# Mutating a nanobody against a Bacillaceae sigma-70 domain protein

The nanobody covered two helical stretches and neighbouring loops of an RNA polymerase sigma-70 domain-containing protein from Bacillaceae, a surface mixing arginines with aromatic and aliphatic side chains. All structures and outcomes here were computed rather than measured, and remain unverified predictions.

Target: MQSLNYEDQALWARWKEWKDPAAGDDLMRRYMPLVTYHVGRISIGLPKSVHKEDLISLGMLGLYDALEKFDPGRDLKFDTYASFRIRGAIIDGLRKEDWLPRTSREKKKK

Starting nanobody: QVQLVESGGGVVQTGDSLMLSCTVSGHVPNPNGVGWFRQTPRKQREFVAAIEVYFGEPIYGNSVKGRFTVSRDNAKNMVYLRMNSLKPEDTAVYFCAVITFSDGDDDADGWAAYWGQGTQVTVSS

Numbering runs sequentially along each chain, without an antibody scheme. Mutations always refer to the binder, and the baseline is the best design so far.

At the start, binder F47, A50, E52, I59, I99, F101 and W111 surrounded target F84. Binder E57, E52 and D109 formed salt bridges with target R41, R87 and R74, respectively.

## H27Y + V28L + D109K

Our model suggested that this mutant greatly hindered recognition of the target. It could not be placed reliably. The CDR1 residues H27 and V28 had only grazed the target, but lysine in CDR3 replaced the acidic partner of target R74, plausibly turning attraction into repulsion.

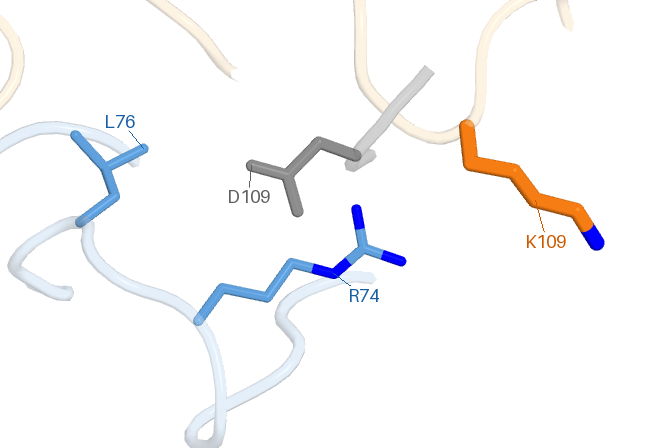
D109K overlaid on the baseline pose near target R74 and L76, with the old side chain gray, the new one orange and target residues blue. Only one of the repeated predictions is pictured each time, with dashes for its possible hydrogen bonds; the text follows the consensus of the predictions, so the two can differ.

## F55L + F101L + W111F

Predicted binding regressed sharply from the baseline. In CDR2, L55 kept target I42 but lost R41 and R87. The smaller CDR3 residues retained their partners, yet the binder shifted and lost hydrogen bonds to target R74, D92 and R95. Aromatic bulk may have helped to seat it.

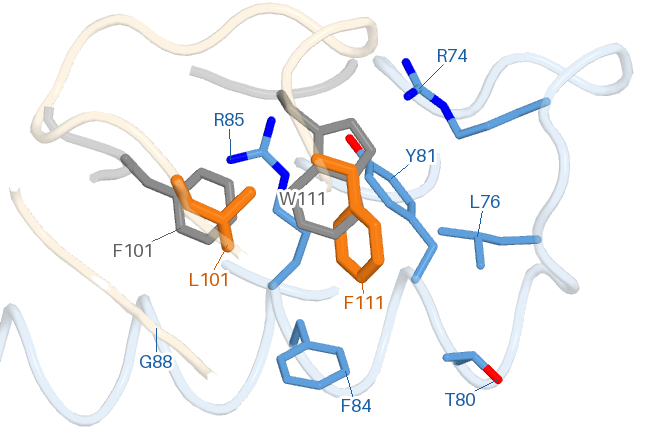
W111F and F101L near target L76, Y81, F84 and R85.

## F101G + W111F

Scoring this mutant suggested much poorer binding. Glycine exchanged packing against target F84 and R85 for a backbone hydrogen bond to R85, while F111 no longer reached target L76. The binder moved, losing hydrogen bonds to target R74, Y81 and D92, and another new bond to R85 apparently could not compensate.

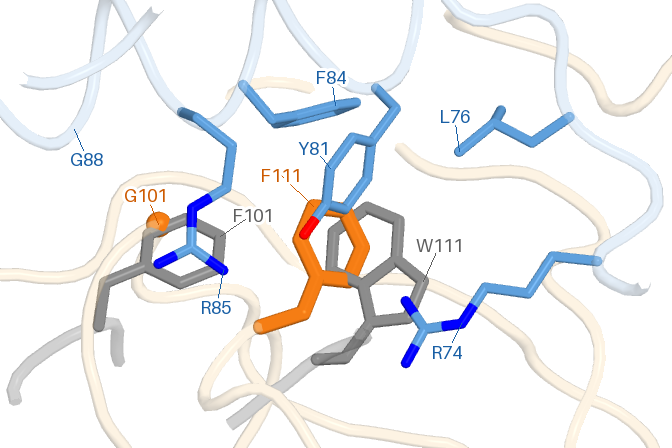
W111F and F101G near target L76, Y81, F84 and R85.

## E57W + I59F + G110M

We expected this mutant to bind more strongly, and it became the baseline. In CDR2, W57 gave up the salt bridge to target R41 but lay against Y37, H38, R41 and R87, while F59 extended beyond target F84 to T80 and S83. In CDR3, M110 kept the backbone hydrogen bond to target Y81, lost the one to R85, and nestled against F70, D71, R74 and Y81.

The pose shifted. Larger side chains probably covered more surface, though no single mutation could take the credit.

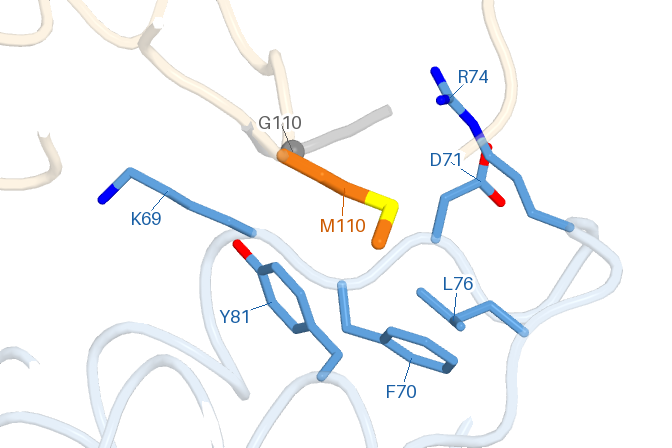
G110M near target F70, D71, R74 and Y81.

## D106Y + M110N

These CDR3 mutations severely impaired predicted binding, leaving no dependable pose. D106 had merely brushed target K69. Shorter, polar asparagine may have been a poor substitute for methionine beside the rings of target F70 and Y81.

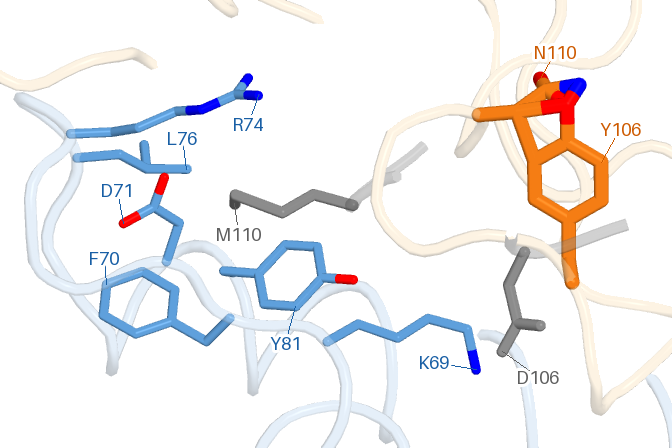
M110N and D106Y overlaid on the baseline pose near target K69, F70 and Y81.

## P31A + F101V + W111F

Engineered into the baseline, these mutations greatly loosened modelled binding. The mutant's position was uncertain. Proline may have shaped CDR1 for its backbone hydrogen bond to target R95, and both CDR3 mutations removed bulk beside target F84.

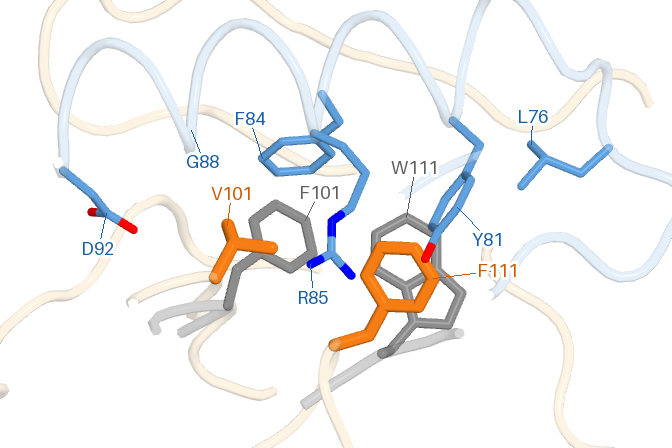
W111F and F101V overlaid on the baseline pose near target Y81, F84 and R85.

## F55L + M110G

The model indicated that this pair hindered recognition. L55 moved from target I42 and I91 to R41 and R87. G110 formed backbone hydrogen bonds to target Y81 and R85 but had no side chain to replace methionine's packing. These nonpolar losses seemingly outweighed new contacts from binder N32 and E52.

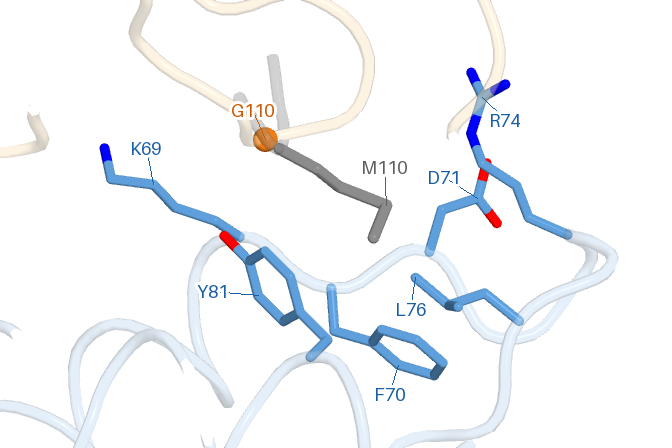
M110G near target F70, D71, R74 and Y81.

## Y54E + D105W

Predicted binding improved, and both mutations joined the baseline. In CDR2, Y54 had touched target I91, R95 and L100, with a hydrogen bond to R95. Glutamate kept I91 and L100 and formed a salt bridge with R95. In CDR3, D105 had lacked a steady partner, and W105 only grazed target K69. Binder F47 lost contact with target F84.

The salt bridge was the likelier benefit, but neither mutation was tested alone.

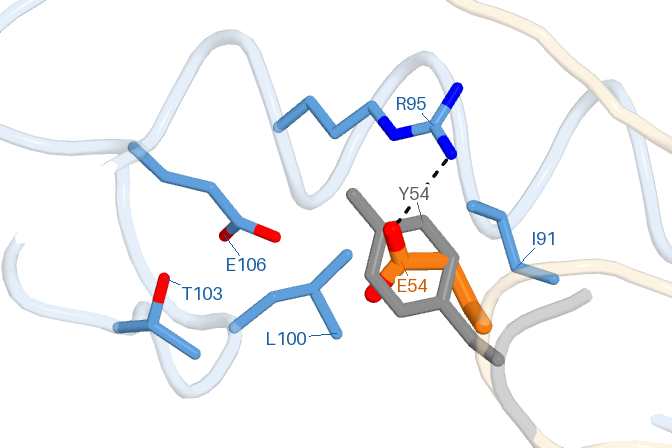
Y54E near target I91, R95 and L100.

## W57E + W105D

Scoring these reversions suggested poorer binding. E57 formed a salt bridge with target R87 but gave up the tryptophan's contacts with Y37, H38 and R41, while D105 again had no steady partner. A broad ring apparently suited position 57 better than a charge, although position 105 may also have contributed.

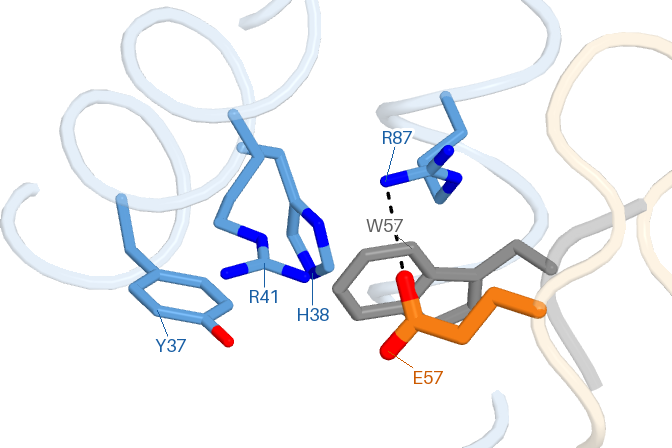
W57E near target Y37, H38, R41 and R87.

## N32D + E52V

For this mutant, we expected far weaker binding than the baseline's. No reliable complex emerged. In CDR1, aspartate put a negative charge where N32 had hydrogen-bonded to acidic target D92. In CDR2, valine could not preserve the salt bridge to target R87. Either could have been costly.

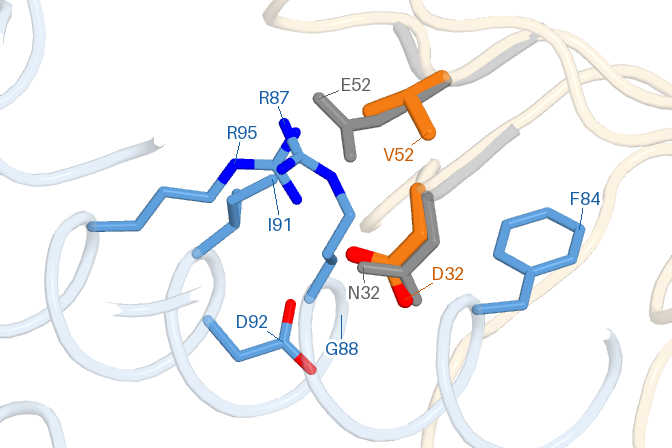
N32D and E52V overlaid on the baseline pose near target R87 and D92.

## E52Q + F59I

Changing these CDR2 residues caused a large predicted impairment, and the pose was doubtful. Glutamine kept glutamate's shape without the charge that paired with target R87. Isoleucine removed the ring lying across target T80, S83, F84 and R87. The starting design had accommodated I59, which cast suspicion on the lost charge, though the neighbouring residues now differed.

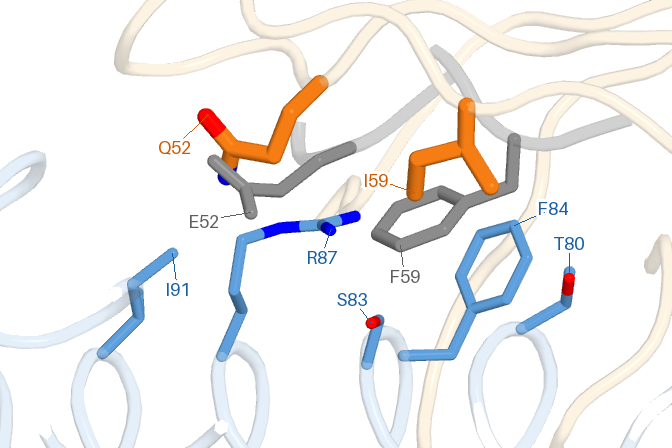
F59I and E52Q near target T80, S83, F84 and R87.

## F55L + I99R + A108S

Introduced together, these mutations loosened modelled binding drastically. The binder had no clear placement. F55 had covered target I42, I91 and L100, and A108 had scarcely reached target R74. Arginine at CDR3 position 99 probably fitted badly, bringing a positive charge beside target F84 on an already basic helix.

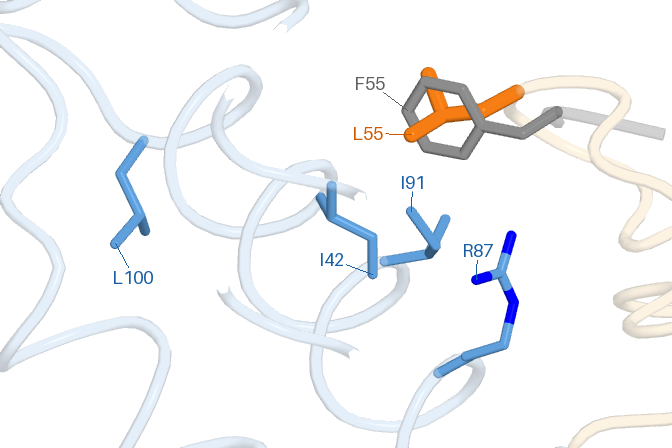
F55L near target I42, I91 and L100.

## N30R + E52L + F55I

The model suggested much worse recognition for this mutant. It offered no trustworthy pose. CDR1 residue N30 had been only a marginal neighbour of target D92 and R95. The likelier costs were losing the acid facing target R87 and the ring covering target I42, I91 and L100.

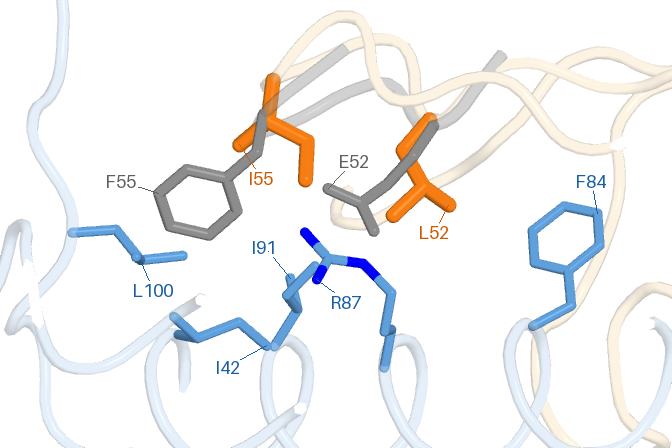
F55I and E52L overlaid on the baseline pose near target I42, R87, I91 and L100.

## F59T + F101D

Predicted binding fell far below the baseline. T59 hydrogen-bonded to target R87 but abandoned the ring's packing. D101 left target F84 and R85 and sat close to D92, a like charge. Binder N32 lost its hydrogen bond to that aspartate, and binder E52 lost its salt bridge. Polar replacements thus appeared to disturb the surrounding network too.

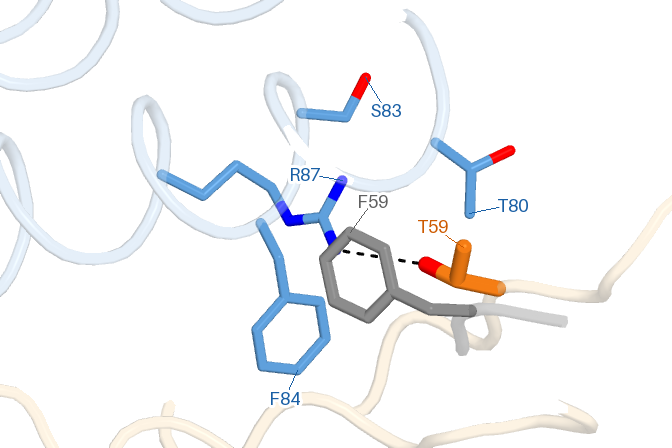
F59T near target T80, S83, F84 and R87.

## F55Y + F101V + D103H

Scoring this combination pointed to much poorer binding. Its pose was unresolved. Tyrosine added a hydroxyl at a hydrophobic patch, and valine removed the ring beside target F84 and R85. D103, in CDR3, had made no steady contact, so the other mutations were likelier causes.

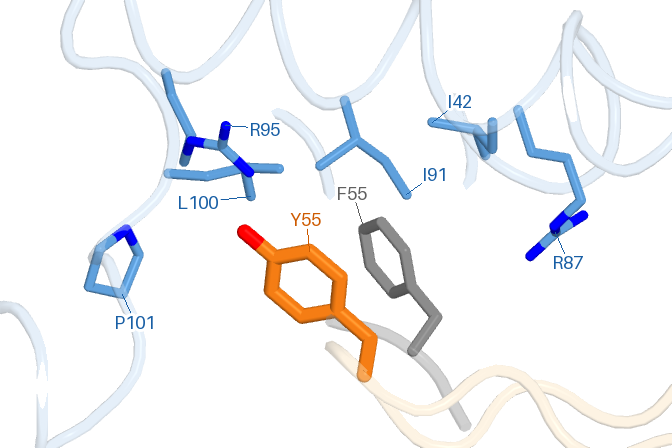
F55Y near target I42, I91 and L100.

## N30H + E54W + D103S

We expected this mutant to bind far more weakly. The model could not position it with confidence. Binder N30 and D103 had contributed little or no contact, whereas tryptophan removed the salt bridge to target R95. Tyrosine had been accommodated at 54, so the larger ring may also have crowded the site.

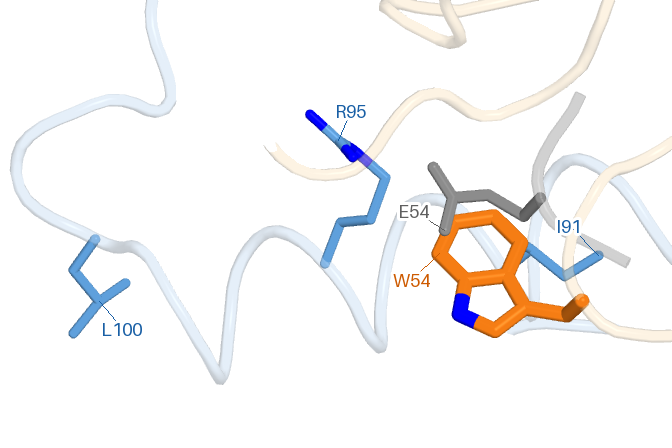
E54W near target I91, R95 and L100.

## F55L + D109Q

A large impairment in predicted binding followed these mutations. No dependable pose remained. Leucine again reduced the hydrophobic side chain at 55, and glutamine removed the charge paired with target R74. The earlier F55L + M110G mutant had suffered less, hinting that this salt bridge mattered.

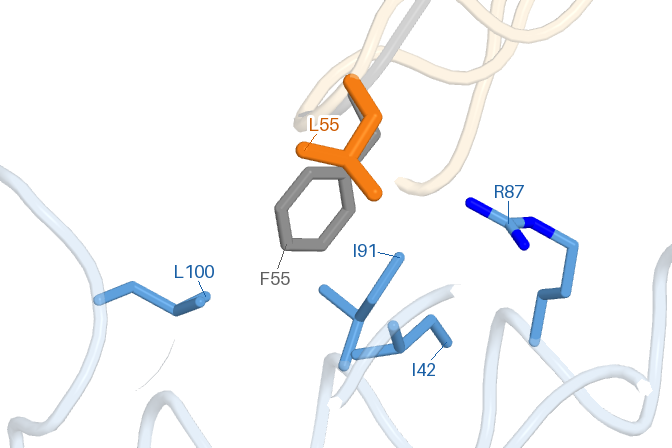
F55L overlaid on the baseline pose near target I42, I91 and L100.

## What this target wants from a binder

The best design carried Y54E + E57W + I59F + D105W + G110M. It had a confidently modelled interface and was predicted to bind far better than the starting nanobody.

Final nanobody: QVQLVESGGGVVQTGDSLMLSCTVSGHVPNPNGVGWFRQTPRKQREFVAAIEVEFGWPFYGNSVKGRFTVSRDNAKNMVYLRMNSLKPEDTAVYFCAVITFSDGWDDADMWAAYWGQGTQVTVSS

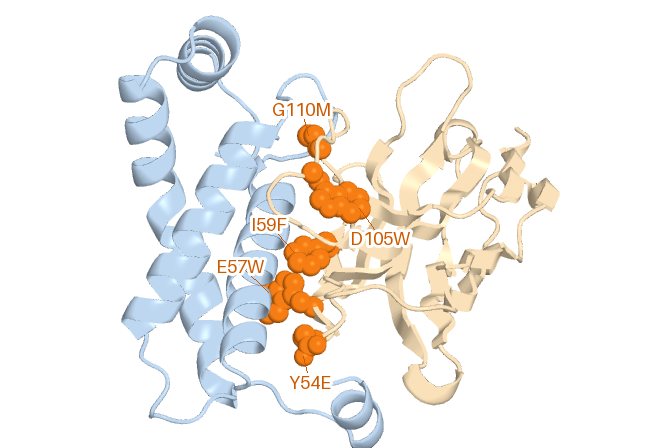
The final complex, with the target pale blue, the binder pale orange and side chains differing from the start as orange spheres.

The predictions favored a large nonpolar core around target F84, formed by binder F59, I99, F101 and W111. Beside it, they favored F55 over target I42, I91 and L100, W57 against target Y37, H38 and R41, and M110 against target F70 and Y81. The contacts did not establish a role for W105.

They also favored acids facing particular arginines: binder E52 with target R87, E54 with R95, and D109 with R74. Neutral N32 suited target D92. Not every arginine called for an acid, since designs with tryptophan beside target R41 fared better.

Mutations always came in groups, so these preferences were inferences. The predictions argued against shrinking the aromatic residues, putting charges into the core, neutralizing or reversing the paired acids, and placing an acid beside target D92.